Mutating a minibinder against a DUF5519 family protein

The target, a DUF5519 family protein from Pseudomonadota or one domain of it: MASLKHQLLASLATIEGFEAQPSKVAGGTALFFRGKEFAHFHNDQEIDLRLTRKVIKSLGLSHPPRSQLHPTRSASSQWIEVRFNTEAEAMRVAELVKLAIAQL

The starting binder, 84 residues long: SEEEEANLTPEQRQQAEDEEQEDLITLARSIILLFKAGNTSPAMVQMAEDALQKLRAAKPKNPKIAAKMKALKAKLAKLIKAAQ

Backbone model:
Amino acid sequence: MASLKHQLLASLATIEGFEAQPSKVAGGTALFFRGKEFAHFHNDQEIDLRLTRKVIKSLGLSHPPRSQLHPTRSASSQWIEVRFNTEAEAMRVAELVKLAIAQL
Amino acid sequence: SEEEEANLTPEQRQQAEDEEQEDLITLARSIILLFKAGNTSPAMVQMAEDALQKLRAAKPKNPKIAAKMKALKAKLAKLIKAAQ
């Protein structure tokens, strides 16, 4: 059975200009749209997205507590970590990725 | 923060409110573009419903912002209904 990360990547693969590449962070995957990196997975259940401060605030998203990679991330950051542990959460992440692409 | 907002002048509070309302406009426009491209998953519909609720709760004082929000409320409501 494919992981949630794999299912998410498969759903995004049909977007013209989208690419996923292995990242130098162990177990990570970097996401590009038309050559511009806008997201990266930290692991199979966590993605960091450049949604912009405006979209993050409008959606009411907050940085997750106890972030190991971004423990002191600014409230004005254009990036947000999103965790996903269920298929419903992964489908929401897929839509957030599309929103991130729309901000490019 | 709430503390920073409490220390703002009336003019600064109005500018911050206008900026927040313009940010919501940006979000709503992005959702509409995604709907028109065929992205009408249940998760996208939920985001659209949440944005519409925020647009309906907003009380813009700037007439240009009010006009933009009025148009977006109508368009989102129509798209959400069509997607269900």

The site is a helical surface where target Leu59, Met91, Leu96 and Leu99 lie among polar and charged residues. From the binder's second helix, Leu27 and Leu34 rest on this surface, Asp23 touches target Lys54, and Ser30 hydrogen-bonds to target Gln103. The binder's next loop supplies Asn39 and Ser41, and its third helix adds Ala43, Met44, Met47 and a Lys54 of its own.

All structures and binding effects here are computed estimates, and none has been checked by experiment. Each candidate is made from and compared with the incumbent, the best design so far.

Q: Is alanine 43 to tyrosine predicted to sacrifice binding strength?

A: No, predicted strength is roughly preserved. Binder Ala43 touches target Met91, whereas the tyrosine lies against target Arg92 and Glu95. The ring seems to trade one contact for others of similar worth, and the starting design remains the incumbent.

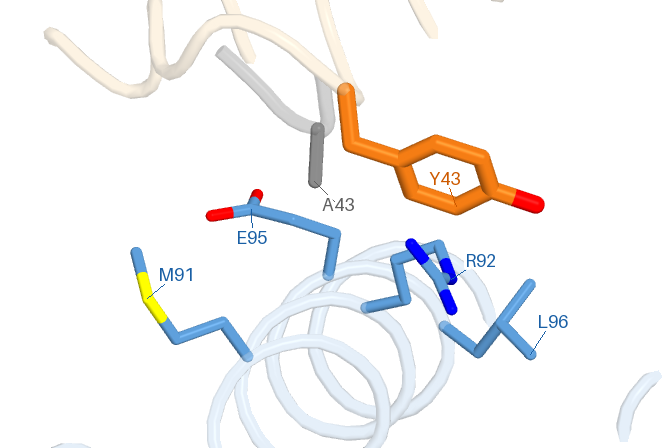
Alanine 43 to tyrosine, with the old side chain gray, the new one orange, and target Met91, Arg92, Glu95 and Leu96 blue. The close-ups each come from a single predicted structure, whose polar contacts are dashed; the description keeps to bonds found in a majority of the models.

Q: What is your best estimate: does asparagine 39 to tyrosine, with methionine 44 to tyrosine, strengthen, weaken or preserve binding?

A: It weakens binding, by this estimate. In the incumbent, Asn39 hydrogen-bonds to target Lys98 and Met44 leans on target Glu95. The candidate cannot be placed reliably. Two rigid rings may fit poorly here, though either alone could be responsible.

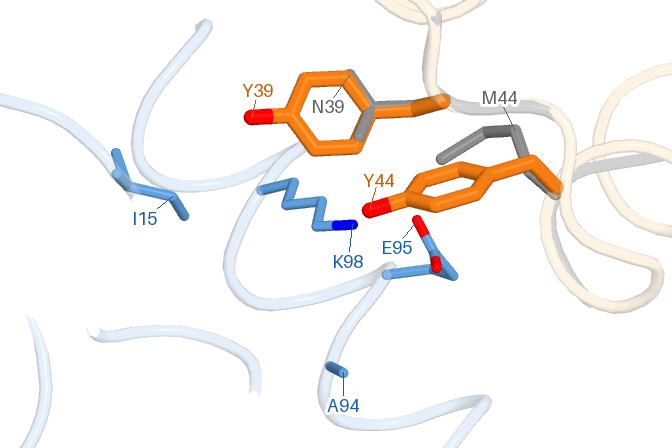
Asparagine 39 and methionine 44 to tyrosine, laid onto the earlier pose beside target Glu95 and Lys98.

Q: How does leucine 27 to phenylalanine, with lysine 54 to glutamine, alter the modelled interaction?

A: The modelled interaction is diminished. Binder Leu27 nestles against target Ser58, Leu59 and Leu99, while binder Lys54 hydrogen-bonds to the backbone of that serine. The new contacts are uncertain, but phenylalanine may crowd the patch, and the shorter glutamine may miss the backbone.

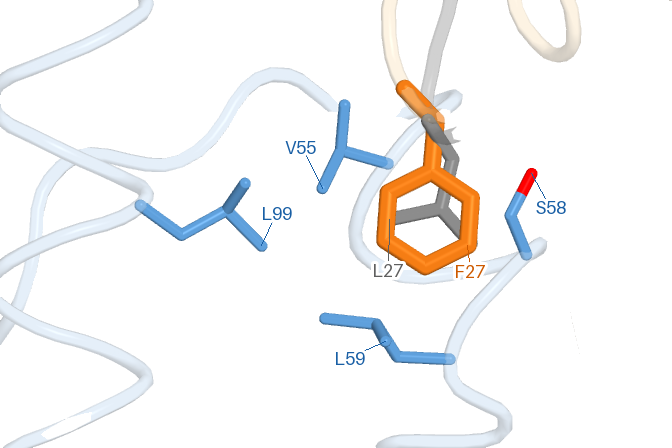
Leucine 27 to phenylalanine, with target Val55, Ser58, Leu59 and Leu99.

Q: Does leucine 33 to lysine, with alanine 43 to valine, lose or gain predicted affinity relative to the incumbent?

A: It gains a great deal of predicted affinity and becomes the incumbent. In the binder's second helix, Leu33 has no steady contact, but Lys33 hydrogen-bonds to the backbone of target Ala102. Binder Val43 keeps alanine's contact with target Met91 and adds target Glu95, plausibly filling space with little extra bulk.

Elsewhere, binder Thr26 meets target Lys54 and binder Leu34 reaches target Ala102, while binder Asn39 loses its hydrogen bond. This comparison cannot divide the credit between the two mutations.

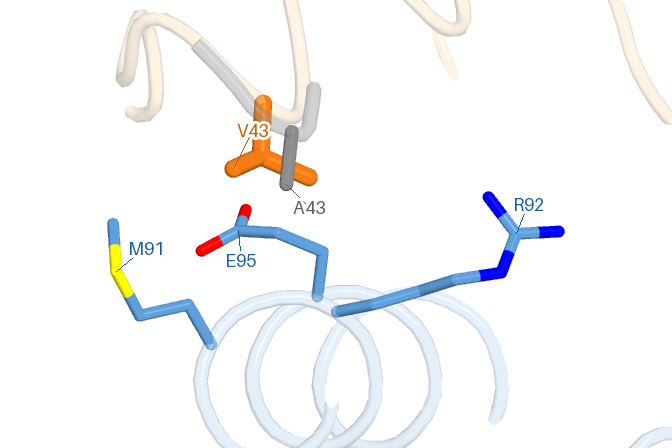
Alanine 43 to valine, with target Met91, Arg92 and Glu95.

Q: Does leucine 34 to tyrosine, with lysine 54 to aspartate, sacrifice computed binding strength?

A: Yes, much of the computed strength is sacrificed. Binder Leu34 sits against target Lys98, Leu99 and Ala102, where tyrosine may be too large. Aspartate, meanwhile, cannot donate lysine's hydrogen bond to the backbone of target Ser58. Both explanations are inferences, since no dependable arrangement emerges.

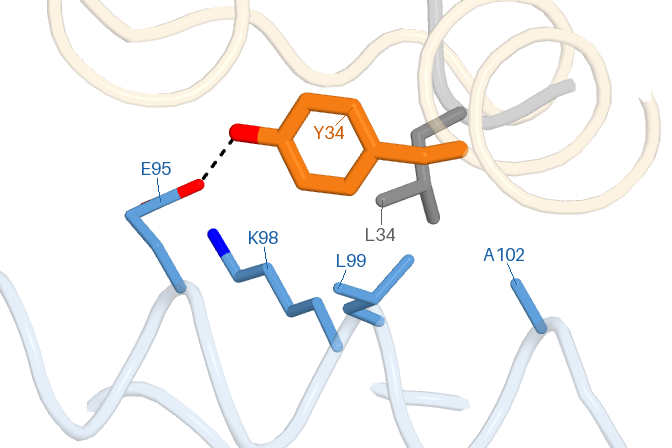
Leucine 34 to tyrosine, with target Glu95, Lys98, Leu99 and Ala102.

Q: Would you estimate that serine 41 to tyrosine, with methionine 47 to asparagine, strengthens, weakens or preserves binding?

A: It weakens predicted binding greatly. The incumbent's Ser41 hydrogen-bonds to target Glu95, and its Met47 lies on target Leu59 and Leu99. The candidate's placement is unresolved. Tyrosine may hold its hydroxyl too far out, and short, polar asparagine is probably a poor partner for leucines.

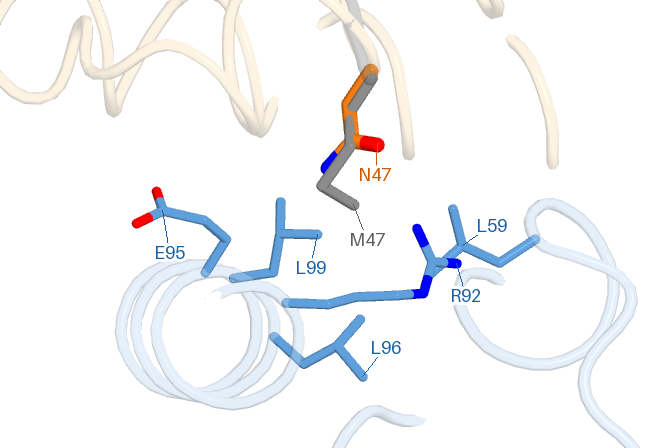
Methionine 47 to asparagine, laid onto the earlier pose near target Leu59, Glu95, Leu96 and Leu99.

Q: What does aspartate 23 to glutamine, with serine 41 to leucine, do to the predicted interaction?

A: The predicted interaction is sharply diminished. In the incumbent, Asp23 forms a salt bridge with target Arg53 and touches target Lys54. Glutamine removes the charge, and leucine removes the hydroxyl that bonds to target Glu95. Either loss could matter, but the new complex is too uncertain to read.

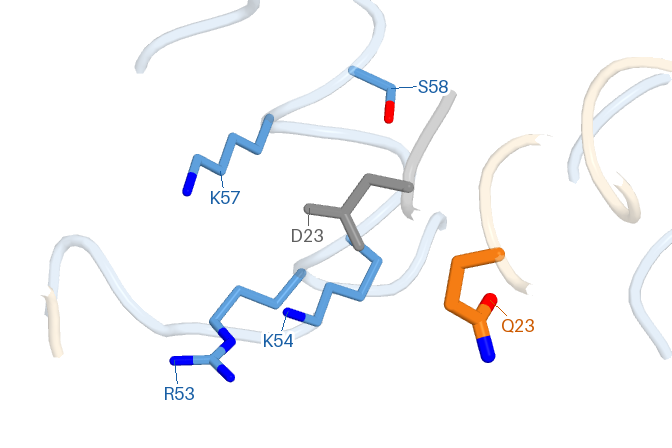
Aspartate 23 to glutamine, with target Arg53, Lys54, Lys57 and Ser58.

Q: Is glutamine 15 to alanine, with lysine 33 to isoleucine, expected to lose or gain affinity?

A: Neither gain nor loss is expected, so the incumbent keeps Gln15 and Lys33. Position 15, in the binder's second helix, makes no steady contact with either side chain. Isoleucine gives up the bond to target Ala102 at no apparent cost, which hints, without proving it, that binder Val43 matters more to the earlier gain.

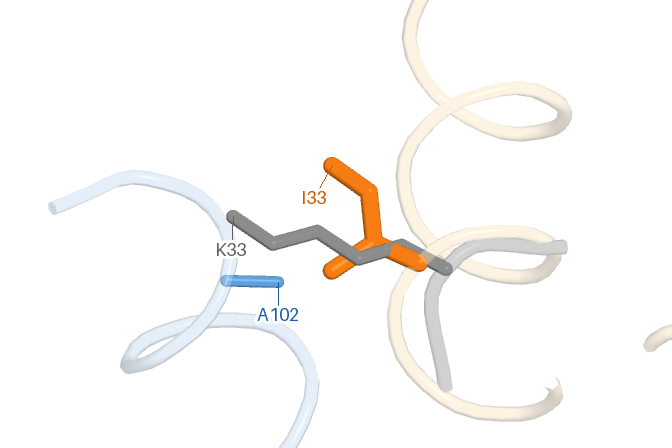
Lysine 33 to isoleucine, with target Ala102.

Q: Does valine 43 to leucine, with lysine 54 to asparagine, sacrifice predicted strength?

A: Yes, predicted strength falls steeply. Binder Val43 fits against target Met91 and Glu95, where leucine's different branching may sit less well. Asparagine may also be too short to reach the backbone of target Ser58 as lysine does. There is no trustworthy structure to test either idea.

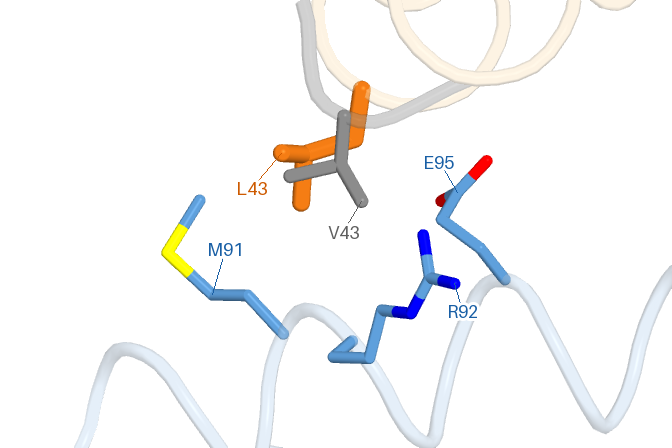
Valine 43 to leucine, with target Met91, Arg92 and Glu95.

Q: By your estimate, does asparagine 39 to aspartate, with leucine 55 to alanine, strengthen, weaken or preserve binding?

A: It strengthens binding, by this prediction, and both mutations enter the incumbent. Binder Asn39 only grazes target Lys98, whereas the similarly sized Asp39 forms a salt bridge with it, despite lying near the like charge of target Glu95. The attraction may outweigh the repulsion. Position 55, in the binder's third helix, has no steady target contact before or after, but an indirect contribution remains possible.

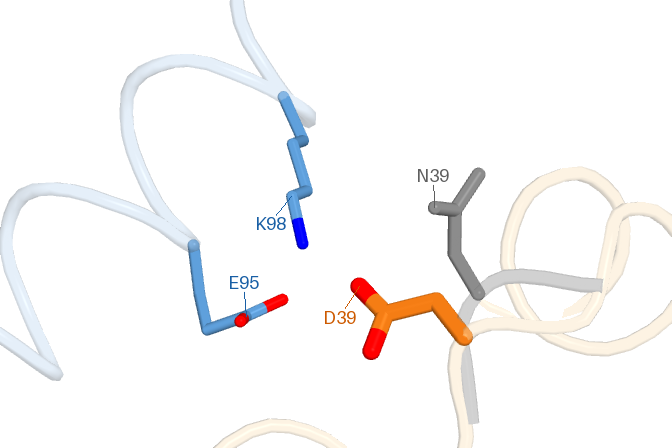
Asparagine 39 to aspartate, with target Glu95 and Lys98.

Q: How does valine 43 to lysine, with lysine 54 to proline, alter the computed interaction?

A: The computed interaction is greatly diminished. The incumbent's Val43 now touches target Met91, Arg92 and Glu95, so lysine would bring a positive charge near an arginine. Proline cannot keep the bond to target Ser58 and tends to disrupt helices. The candidate finds no convincing placement, so these reasons stay tentative.

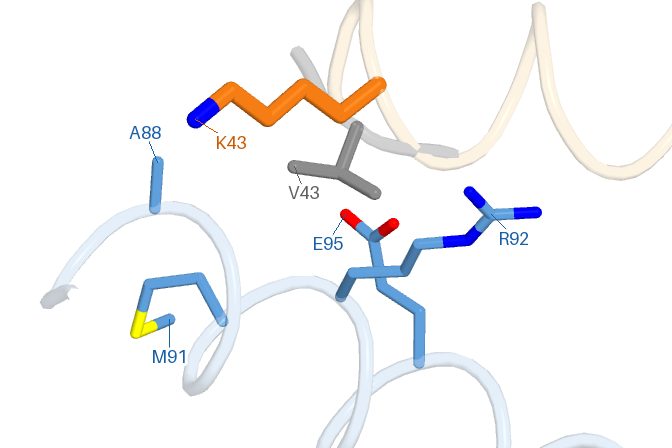
Valine 43 to lysine, with target Ala88, Met91, Arg92 and Glu95.

Q: Does leucine 34 to glutamine, with serine 41 to arginine, lose or gain modelled affinity?

A: It loses modelled affinity by a wide margin. Glutamine puts a polar group where binder Leu34 covers target Lys98 and Leu99. Arginine could in principle pair with target Glu95, but may be too long to replace serine's close hydrogen bond. Where either new side chain settles is unclear.

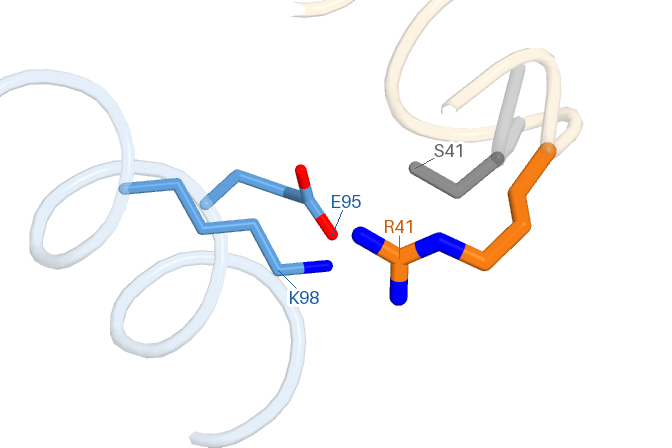
Serine 41 to arginine, laid onto the earlier pose beside target Glu95 and Lys98.

Q: Is leucine 27 to isoleucine, with serine 41 to lysine, expected to sacrifice binding strength?

A: Yes, a large sacrifice is expected. Isoleucine branches nearer the backbone and may not reproduce leucine's fit against target Ser58, Leu59 and Leu99. Lysine, like every replacement for binder Ser41 so far, puts something larger beside target Glu95. The model offers no reliable new contacts that would separate these effects.

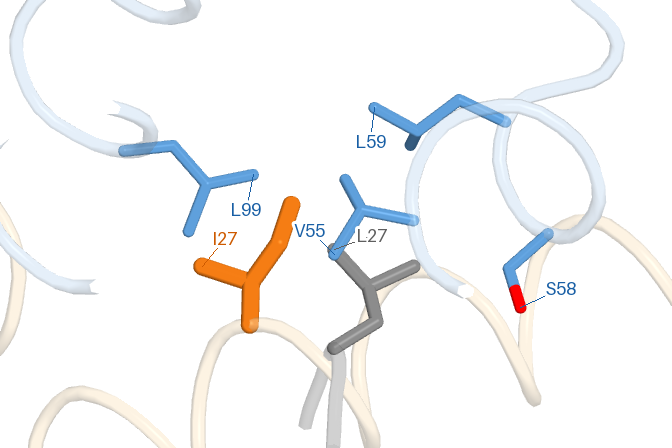
Leucine 27 to isoleucine, with target Val55, Ser58, Leu59 and Leu99.

Q: Would you expect glutamate 19 to aspartate, with valine 43 to tyrosine, to strengthen, weaken or preserve binding?

A: It is expected to weaken binding greatly. Binder Glu19, in the second helix, forms a salt bridge with target Arg53 that the shorter aspartate loses. Tyrosine keeps valine's contacts with target Arg92 and Glu95 but leaves target Met91. Binder Thr26 also parts from target Lys54, and binder Met47 shifts from target Glu95 and Leu96 to target Leu59 and Leu99.

Since tyrosine roughly matches alanine in the first candidate, the cost may lie in giving up valine, the salt bridge, or both.

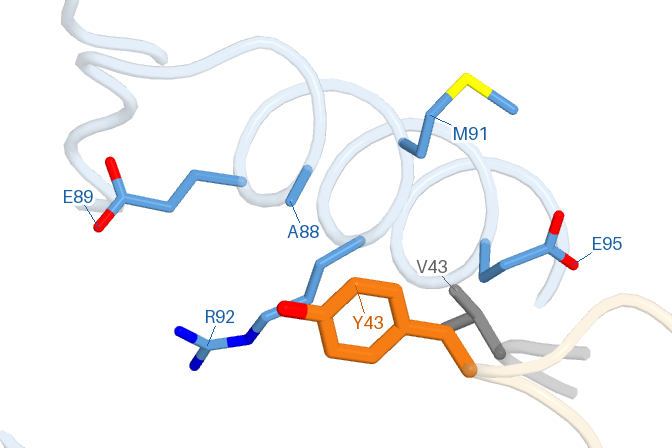
Valine 43 to tyrosine, with target Met91, Arg92 and Glu95.

Q: What does glutamate 5 to leucine do to the modelled interaction?

A: It leaves the modelled interaction essentially unaltered and is not carried forward. This position in the binder's first helix has no lasting target contact with either residue, which probably explains the indifference.

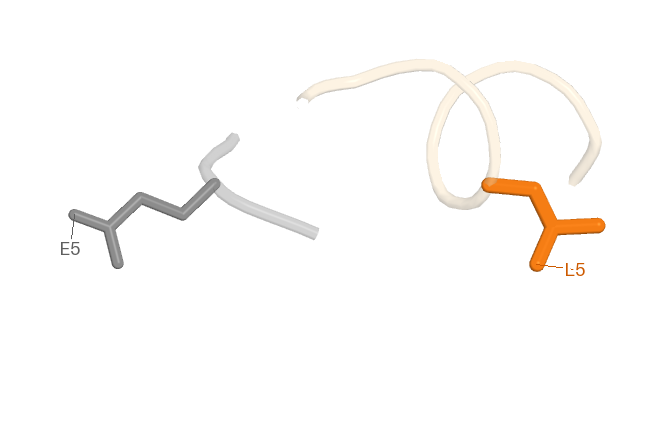
Glutamate 5 to leucine, with the old binder laid onto the new pose and no target residue close enough to draw.

Q: Does aspartate 23 to isoleucine, with lysine 54 to tryptophan, lose or gain predicted affinity?

A: It loses predicted affinity heavily. Binder Asp23 touches target Lys54 and pairs with target Arg53, positive surroundings that probably suit isoleucine poorly. Bulky tryptophan is unlikely to copy the bond from binder Lys54 to target Ser58. How the candidate would dock remains undetermined.

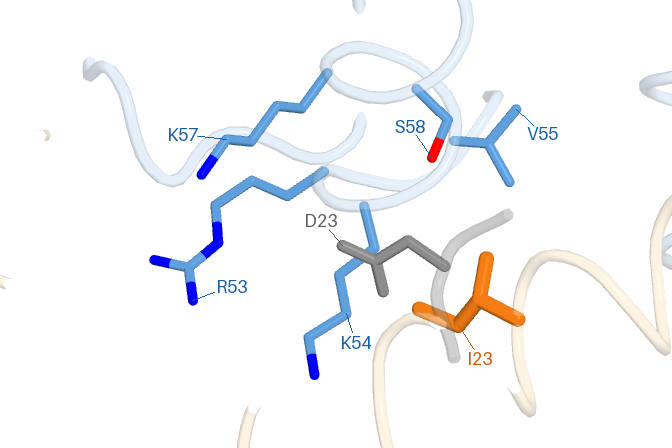
Aspartate 23 to isoleucine, with target Arg53, Lys54, Lys57 and Ser58.

Q: Does phenylalanine 35 to methionine sacrifice computed binding strength?

A: No, computed strength improves, and this candidate becomes the incumbent. Neither side chain at this second-helix position steadily touches the target, so direct contacts do not explain the gain. Binder Met47 exchanges target Glu95 for target Leu99, suggesting that repacking within the binder may improve the hydrophobic fit.

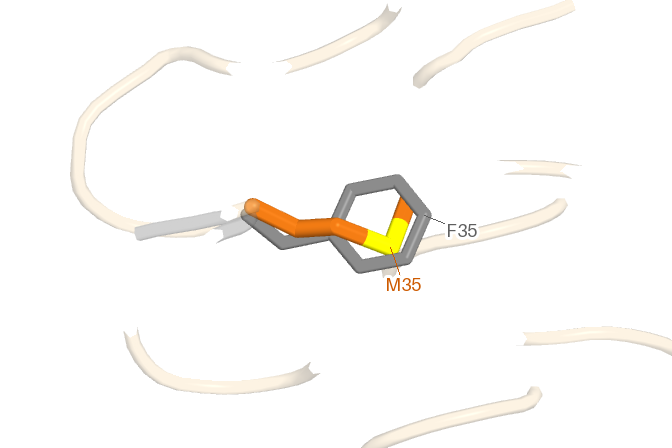
Phenylalanine 35 to methionine, with no target residue close enough to draw.

The best design overall is this last incumbent: SEEEEANLTPEQRQQAEDEEQEDLITLARSIIKLMKAGDTSPVMVQMAEDALQKARAAKPKNPKIAAKMKALKAKLAKLIKAAQ

It carries leucine 33 to lysine, phenylalanine 35 to methionine, asparagine 39 to aspartate, alanine 43 to valine and leucine 55 to alanine. Its interface is modelled with confidence, and it is predicted to bind far better than the start.

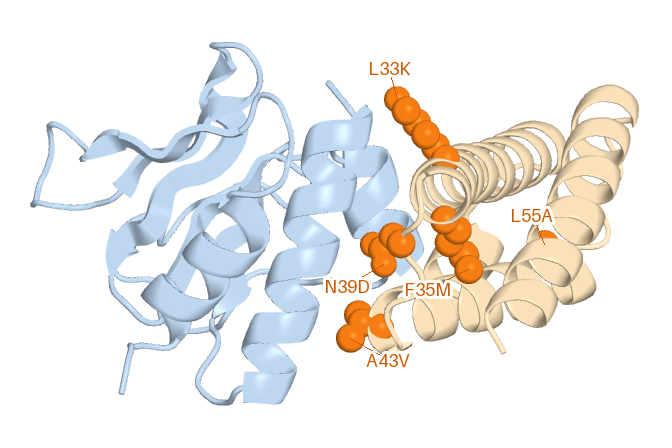
The final complex, with the target pale blue, the binder pale orange, and side chains that differ from the start as orange spheres.

Against this target, the predictions favor a center of moderately sized hydrophobic side chains: binder Leu27 on target Leu59 and Leu99, binder Leu34 on target Lys98 and Leu99, and binder Met47 on target Leu96 and Leu99. Beside them, the binder's compact Val43 meets target Met91, Arg92 and Glu95, and its Met44 rests on that glutamate. Away from direct contact, they prefer methionine to phenylalanine at binder position 35.

Around this center they favor polar groups of suitable reach: binder Asp39 for target Lys98, binder Ser41 for target Glu95, binder Lys54 for the backbone of target Ser58, and binder Asp23 near target Arg53 and Lys54. Binder Ser30 keeps its bond to target Gln103 but is never varied.

They disfavor candidates that put aromatic rings at binder positions 27, 34 or 44, make 34 or 47 polar, enlarge 41, go beyond valine's size at 43, or replace the binder's Asp23 or Lys54. Those losses all come from paired mutations, so each warning is firmer for the pair than for either position alone.